# Minibinder mutants against a HEPN domain protein

The target was a HEPN domain-containing protein from Gammaproteobacteria.

Target sequence: MEKRRRQKYSLLEPIVVQSGNQYQNAASVLASTDGNLWVACINASLAIEIYLKSFLITEHQVQGYSRFMGTVHKSHDLAKLFKKLHPQKQSVLLEAVKHVAPGIDLVAELTKYRNVFTNARYTFEPNNVPSMGSDLINLASVLRRAVIHIINVHYPVIKPIGLEKAVNEILSTRQT

Starting binder: SERVRRVRIQVRPGDEPDEVVYLIQVVLTDGTKLGFSVVVDAEEADEDAVDPARIAAIVRAVLEERERRR

A model of the two together, with the target as the first chain:
């Protein structure tokens, strides 16, 4: 009869990964349009940051549902964020990257791009970005695939569902 | 009161063998996206705890709490 407040996922938070996917989607779309590579890189850098923070953010159960907790880490430095991961989590992520993209040296890439978000927001020097932009956008895609691989290995989807349709039908029926 | 455009739901196990987690993403009519999770006992997930009305009520409660905190 003991009530416990515990982390429902000890490895990473899938709900945080879903948030990162929004920025990765934006980066991909922007990269395919003329003149938007710089903004695509900003979104890619933010996606990478969120994927790393998904190993650091905690969501807690409150009164029958989880409350979404904000990140406690304010850093935009991608190499520093990786170093903050518990060593077990670093190993899990490195192994997943090796699986989905065996040619990628994740630590080297995170170090190379560690300050892109900070620098990209305030620069008016577009000639310094074009040669690295596609590589950064690719890195965001690699990390997306890696964290999804981790989730699917450790927390595989249980049911394909009609629940989503039913919930949406109820929510579309306005009750005042 | 904020209006919901749609909800997306994935169902996955939690760390504990008796836990099932509903990963919920709410998309509002203004395009805002919110994510949260609901943890249920695996037995309840197969039966009554997977009630769509309960999930919808939780979504509404989360949105009301968010509006109160803004």
């Amino acid at each position: 009869m003991e009530k416990r407040r515990r982390q429902k996922y000890s490895l990473l938070e899938p709900i945080v990964v879903q948030s990162g996917n929004q920025y990765q989607n934006a980066a991909s779309v922007l990269a395919s349009t003329d003149g938007n590579l710089w903004v695509a890189c900003i979104n890619a850098s933010l996606a990478i940051e969120i994927y790393l923070k998904s190993f650091l953010i905690t969501e807690h159960q409150v009164q029958g549902y989880s409350r979404f907790m904000g990140t406690v880490h304010k850093s935009h430095d991608l190499a520093k964020l990786f170093k903050k991961l518990h060593p077990q989590k670093q190993s899990v992520l490195l192994e997943a990257v090796k699986h989905v993209a065996p040619g990628i040296d994740l630590v080297a890439e995170l170090t190379k791009y560690r300050n892109v978000f900070t620098n990209a927001r305030y620069t008016f020097e577009p000639n310094n970005v074009p040669s690295m932009g596609s590589d950064l956008i690719n890195l965001a895609s690699v990390l997306r695939r890696a964290v999804i691989h981790i989730i699917n290995v450790h927390y595989p989807v249980i049911k394909p569902i009609g629940l989503e349709k039913a919930v949406n039908e109820i929510l579309s029926t306005r009750q005042t | 009161s904020e209006r919901v455009r749609r909800v997306r739901i994935q169902v996955r196990p939690g760390d504990e063998p008796d836990e099932v987690v509903y990963l919920i993403q709410v998309v509002l009519t203004d395009g805002t996206k919110l994510g949260f999770s609901v943890v249920v006992d695996a037995e309840e997930a197969d039966e009554d705890a997977v009630d769509p009305a309960r999930i919808a009520a939780i979504v509404r409660a989360v949105l009301e709490e968010r509006e109160r905190r803004r």

All structures and binding outcomes here are computed predictions, and none was tested by experiment.

## Mutant 1

Ile9Ser replaced a residue in the binder's first strand that lay against target Leu163, Glu164 and Val167. Lys33Pro and Ser37Asp altered third-strand residues touching target Gln22 and Glu59, respectively, and Arg69His removed a positive charge near target Arg67.

Predicted affinity fell sharply, so the starting design remained the reference. No reliable pose emerged. Serine may bury too little surface, and proline tends to disrupt strands.

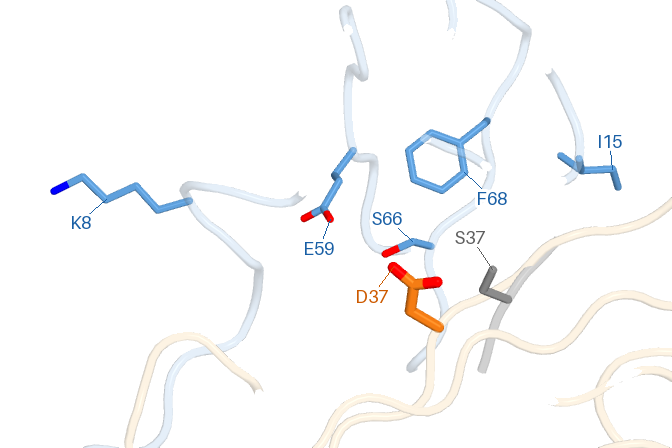
Ser37Asp near target Lys8 and Glu59, with the old side chain gray, the new one orange and target residues blue. Here and below, any dashes link polar atoms that lie close in one sampled model; the description keeps to bonds found in a majority of the models.

## Mutant 2

Arg12Lys changed a first-strand residue that rested on target Ile151, Tyr155 and Val157 and hydrogen-bonded to Asn152. Val39Ala trimmed a contact with target Lys8, while Ala53Gly and Arg60Phe changed helix residues near target Ile170.

Computed binding went far down, and the binder could not be placed confidently. Lysine keeps arginine's charge but lacks its flat, hydrogen-bonding guanidinium group, one possible cause.

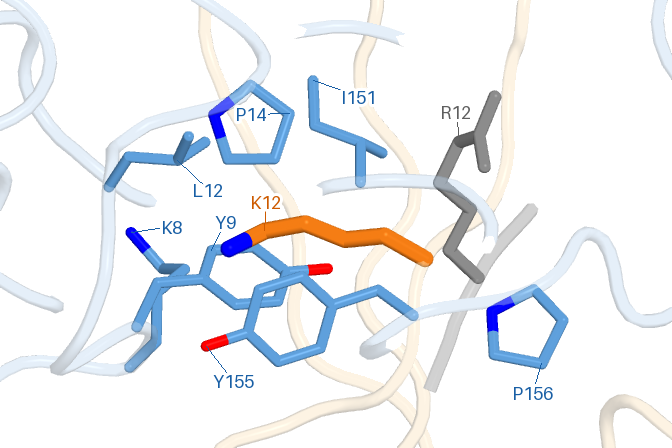
Arg12Lys overlaid on the reference pose, near target Ile151 and Tyr155.

## Mutant 3

Gln10Glu and Val11Ala altered the first strand, where Gln10 grazed target Gln18 and Val11 paired backbones with target Ile158. Arg60Leu replaced a helix residue that touched target Leu171 and hydrogen-bonded to the Ile170 backbone.

Predicted affinity rose, and all three mutations entered the reference. Glu10 met target Val157, Ala11 kept the pairing, and binder Val4 gained a backbone hydrogen bond to target Gln175. Leu60 retained only the Leu171 contact, which plausibly suits a nonpolar side chain.

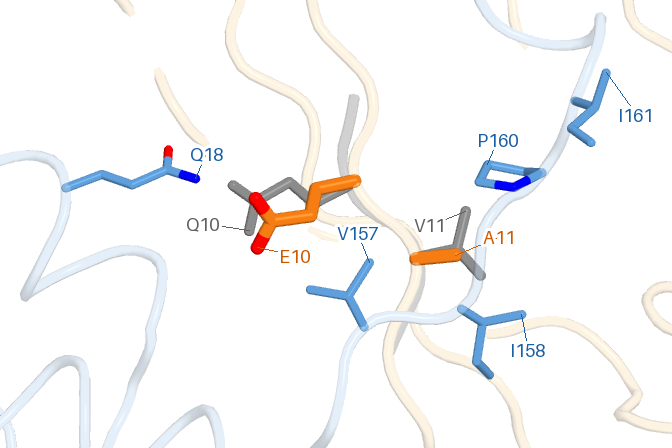
Val11Ala and Gln10Glu beside target Val157 and Ile158.

## Mutant 4

Asp15Arg reversed the charge of a loop residue hydrogen-bonded to target Ser10 and Tyr155. Ser37Ala removed a hydroxyl bonded to target Glu59, Leu60Glu put an acid beside target Leu171, and Ala11Val restored valine against target Ile158.

The mutant dropped far below the reference in computed binding and had no dependable pose. Lost hydrogen bonds seemed likelier culprits than Val11, which the starting design accommodated.

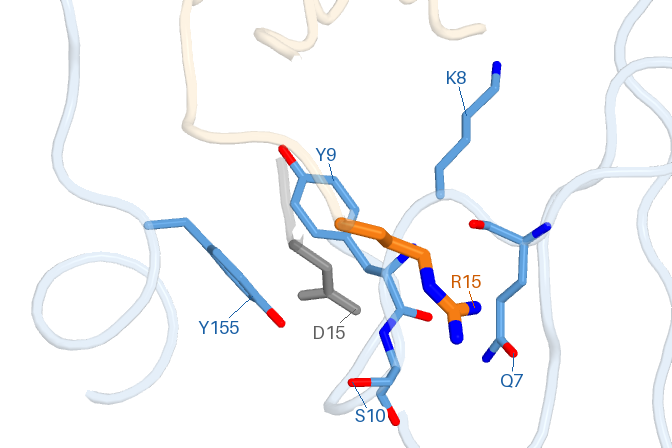
Asp15Arg superimposed on the reference pose, near target Ser10 and Tyr155.

## Mutant 5

Arg12Phe put a ring where arginine had bonded to target Asn152 and the Tyr155 backbone. Ile24Leu and Phe36Trp changed strand residues that brushed target Ile15, and Ala53Tyr enlarged a helix residue near target Ile170.

Predicted affinity fell steeply, with the pose unresolved. Phenylalanine cannot make arginine's side-chain hydrogen bonds, though added bulk elsewhere might also have mattered.

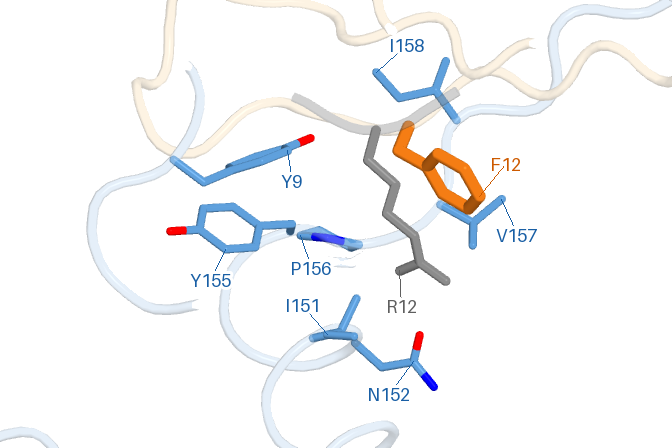
Arg12Phe placed on the reference pose, near target Asn152 and Tyr155.

## Mutant 6

Val7Ala and Ile9Pro changed first-strand residues that covered target Val167 and made backbone hydrogen bonds to Asn168 and Glu164, respectively. On the second strand, Val21Ala and Tyr22Thr shrank residues touching target Tyr9 and Leu163.

Computed binding went down heavily, and no convincing complex formed. The mutations stripped away nonpolar surface, and proline, lacking a backbone NH, probably disturbed the strand.

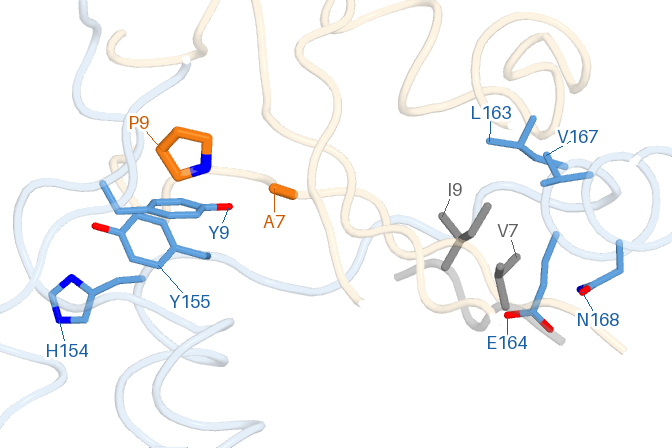
Ile9Pro and Val7Ala overlaid on the reference pose, by target Leu163, Glu164 and Val167.

## Mutant 7

Val4Glu changed a loop residue against target Gln175, and Val7Tyr enlarged one against target Val167 and Leu171. Asp15Val removed the carboxylate near target Ser10 and Tyr155, while Lys33Thr shortened the side chain reaching target Gln22.

A large fall in predicted affinity followed, without a trustworthy pose. Tyrosine may have crowded the target helix, and valine could not replace aspartate's polar contacts.

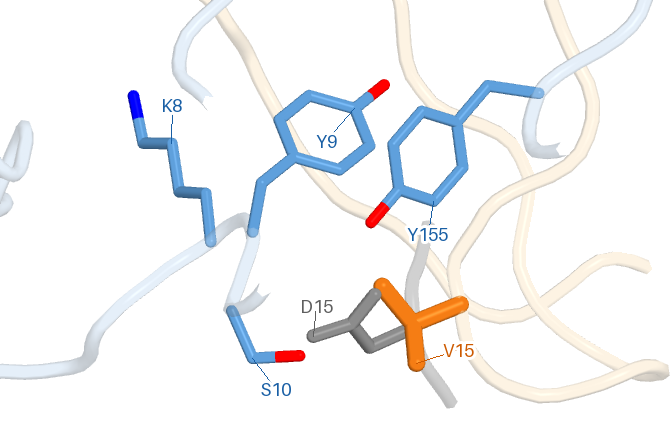
Asp15Val modelled on the reference pose, near target Ser10 and Tyr155.

## Mutant 8

Gly35Met added a third-strand side chain near target Ile15. Val50Met and Ile55Met changed residues by target Leu163 and Val167, respectively, and Glu16Asp shortened a loop residue touching target Arg6.

Computed binding went down. Met35 reached target Gln18 and Ser19, and the other methionines lay on Leu163 and Val167. However, Asp16 lost touch with the target, and binder Pro13 lost its hydrogen bond to target Tyr9. Such losses may have outweighed the added packing.

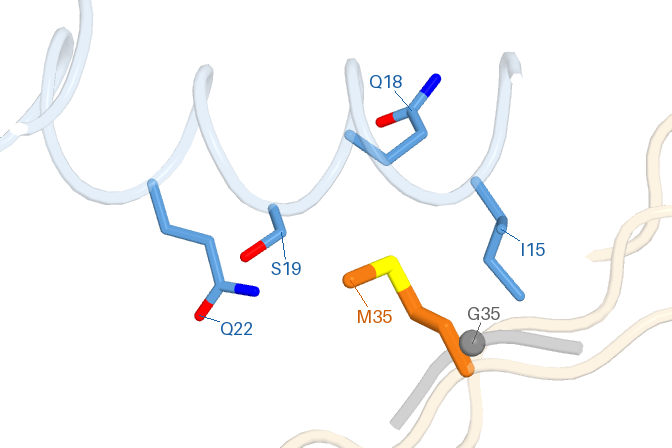
Gly35Met beside target Gln18 and Ser19.

## Mutant 9

Val4Ile enlarged the loop residue on target Gln175. Arg6Lys and Ile24Phe changed strand residues that only skimmed target Asn168 and Ile15, respectively.

Predicted affinity fell a long way. Ile4 added contact with target Leu171, while Lys6 and Phe24 stayed marginal. Binder Val7 and Glu10 slipped off target Val167 and Val157, but these modest shifts did not explain so large a drop.

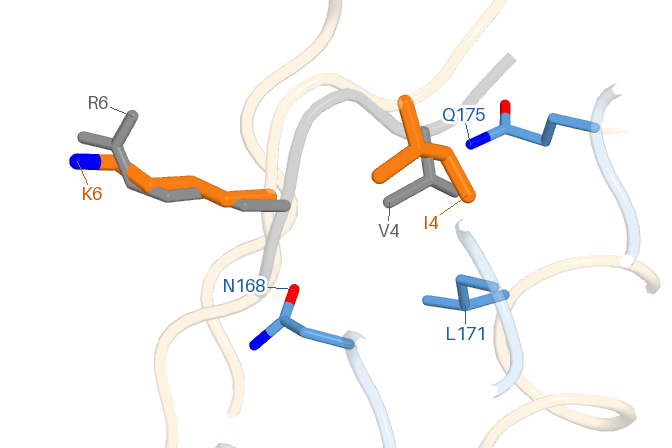
Val4Ile and Arg6Lys near target Asn168, Leu171 and Gln175.

## Mutant 10

Ser37Asp placed an acid where serine had hydrogen-bonded to target Glu59. Pro13Leu changed a first-strand residue on target Tyr155, Pro156 and Ile158. Tyr22Met and Ala53Ser altered residues by target Leu163 and Ile170, respectively.

Computed binding went down sharply. Leu13 paired backbones with target Pro156, and Met22 kept its contact. Asp37 formed a salt bridge with target Lys8 but sat close to Glu13 and Glu59, so repulsion may have dominated.

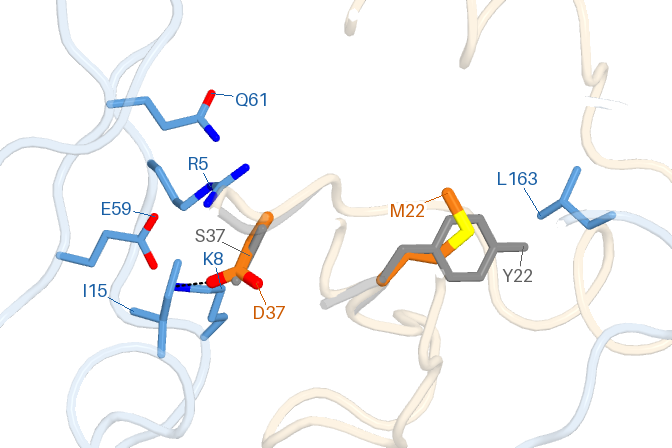
Ser37Asp and Tyr22Met with target Lys8, Glu59 and Leu163.

## Mutant 11

Arg12Leu removed the polar group bonded to target Asn152, and Glu19Tyr removed a second-strand salt bridge to target Arg6. Ile55Phe enlarged a helix residue on target Val167.

Predicted affinity plunged, leaving the binder's position uncertain. Nonpolar packing alone may be insufficient at position 12, although the missing salt bridge offered another explanation.

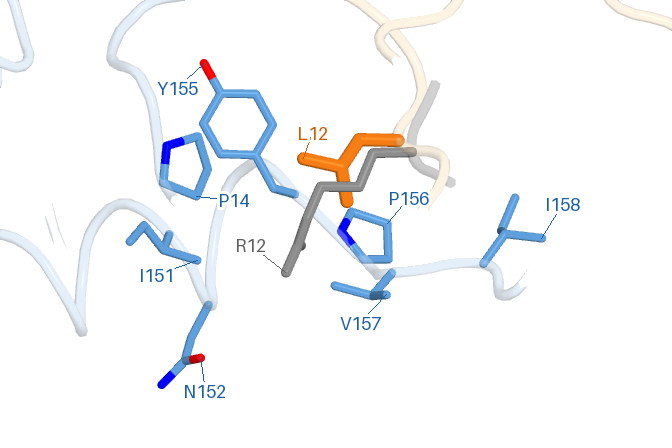
Arg12Leu near target Ile151, Asn152 and Tyr155.

## Mutant 12

Asp15Tyr and Ser37Arg enlarged small hydrogen-bonding residues facing target Ser10 and Glu59, respectively. Leu60Asp changed the helix residue on target Leu171.

Computed binding went far down, with no credible pose. Arg37 might have complemented target Glu59 but would also have approached Lys8, and aspartate is a poor partner for leucine.

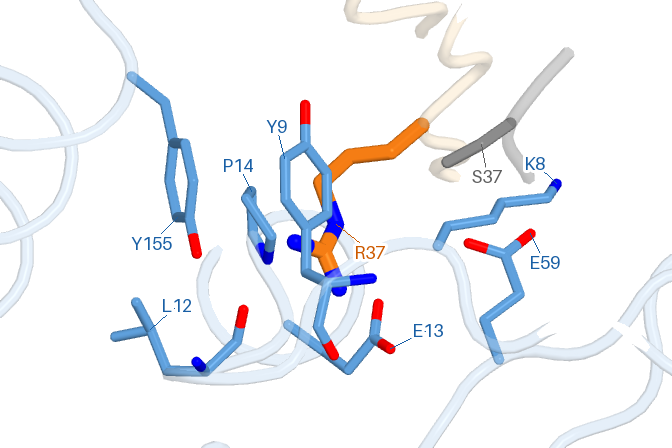
Ser37Arg overlaid on the reference pose, near target Lys8 and Glu59.

## Mutant 13

Ser37Val and Val39Ala changed third-strand residues touching target Lys8. Phe36Gln replaced a ring that grazed target Ser66, and Ala61Ile altered a helix residue without steady target contact.

The fall in predicted affinity was large. Gln36 bonded to the target Ser66 backbone, Ala39 still touched Lys8, and Ile61 brushed Tyr65. Val37 lay against target Ile15 and Phe68, perhaps a poor trade for serine's hydrogen bonds.

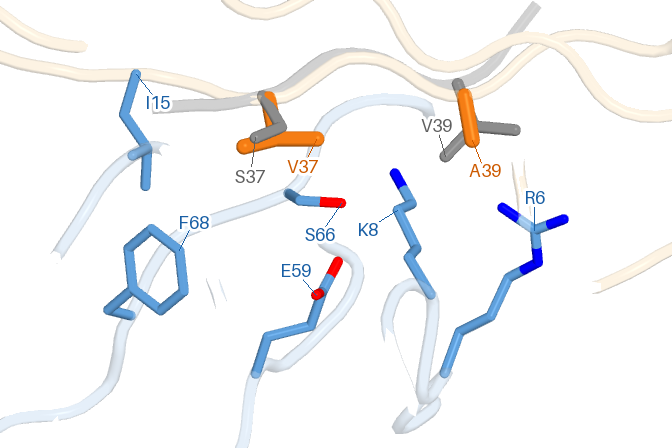
Ser37Val and Val39Ala near target Lys8, Ile15 and Phe68.

## Mutant 14

Glu10Gln, Ala11Val and Leu60Arg restored the starting residues at positions touching target Val157, Ile158 and Leu171. Lys33Val shortened the side chain on target Gln22.

Computed binding dropped steeply, and the pose became unreliable. Only Lys33Val separated this mutant from the starting design, which did have a defined pose, suggesting that a long side chain reaching target Gln22 mattered.

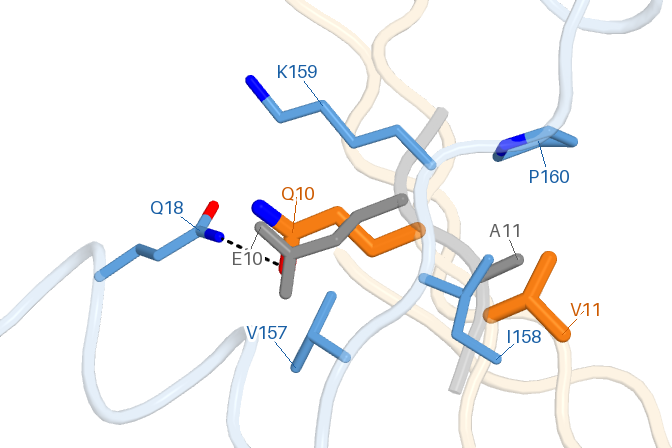
Ala11Val and Glu10Gln beside target Val157 and Ile158.

## Mutant 15

Arg12Leu again replaced the arginine bonded to target Asn152. Arg3Leu changed a loop residue grazing target Gln175, and Arg69Ala removed a like charge near target Arg67.

Predicted affinity fell drastically, and no pose was convincing. Because the other two arginines offered little at the interface, losing Arg12 was the likeliest cause.

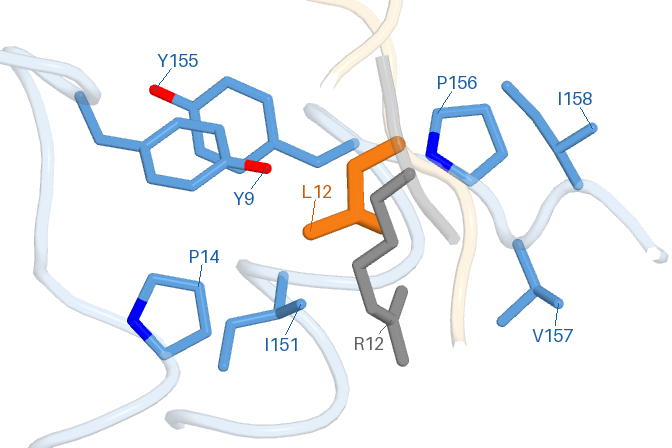
Arg12Leu superimposed on the reference pose, near target Ile151 and Tyr155.

## Mutant 16

Pro13Ser changed the first-strand residue on target Tyr155, Pro156 and Ile158. Val21Leu and Ile55Phe enlarged residues touching target Tyr9 and Val167, respectively, and Gly35Arg added a side chain near target Ile15.

Computed binding went up, making this the reference. Ser13 paired backbones with target Pro156, Leu21 met Pro14, and Phe55 met Leu163. Arg35 lay along target Ile15 and hydrogen-bonded to Gln22, which Met35 had not done. That bond may have helped, as may the backbone pairing, though Leu13 had also made the latter.

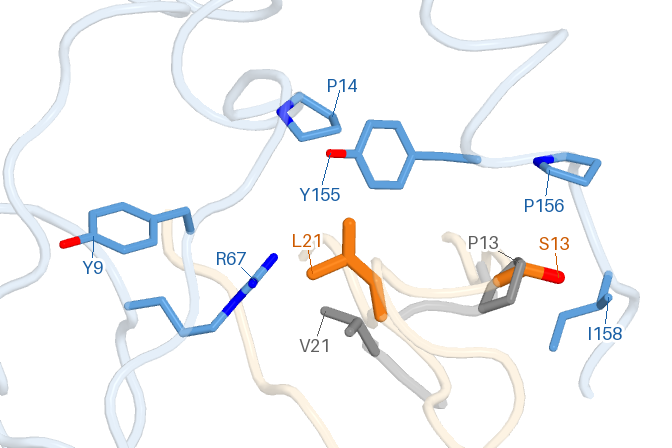
Pro13Ser and Val21Leu near target Pro14 and Pro156.

## Mutant 17

Asp15Ala removed a carboxylate bonded to target Tyr155. Phe36Leu and Ala53Arg changed residues skimming target Ile15 and Ile170, respectively, while Glu47Gln altered a loop residue with no stable target contact.

Predicted affinity fell. Leu36 reached target Tyr65 and Arg53 settled on Ile170, but Ala15 scarcely met Tyr155. The lost hydrogen bond was a plausible cause.

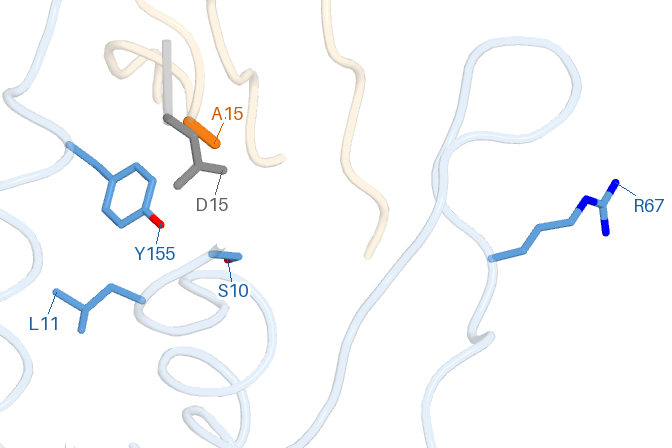
Asp15Ala near target Ser10 and Tyr155.

## What the predictions favor

Mutant 16 was the best design, with computed binding far above the start. It carried Gln10Glu, Val11Ala, Pro13Ser, Val21Leu, Gly35Arg, Ile55Phe and Arg60Leu.

Final binder: SERVRRVRIEARSGDEPDEVLYLIQVVLTDGTKLRFSVVVDAEEADEDAVDPARFAAIVLAVLEERERRR

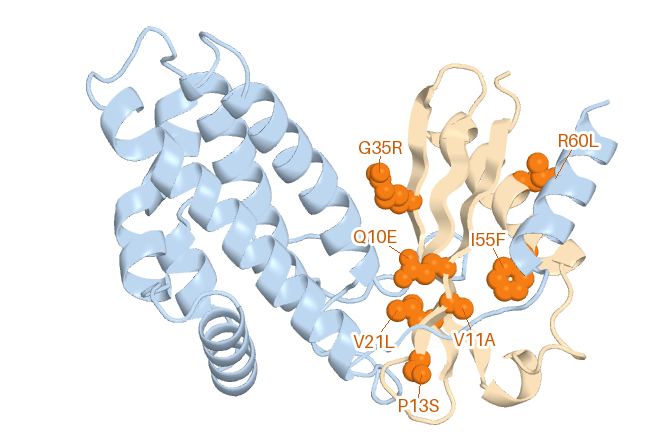
The final complex, with the target pale blue, the binder pale orange and side chains changed from the start as orange spheres.

Mutations came in groups, so individual preferences remain inferences. The predictions favored a first strand paired with target Pro156 and Ile158 through binder Ser13 and Ala11. Binder Arg12 supplied both packing and hydrogen bonds around target Asn152 and Tyr155, with Asp15 also bonding to Tyr155.

The target helix from Leu163 to Leu171 suited nonpolar binder residues, including Val7, Ile9, Tyr22, Phe55 and Leu60. Target Pro14 and Ile15 took binder leucines at 21 and 23, while target Gln22 suited a long, polar partner such as Arg35.

Every mutant that replaced binder Arg12, Asp15, Lys33 or Ser37 lost predicted affinity. The predictions also argued against shrinking Ile9 and against acids at binder positions 37 and 60.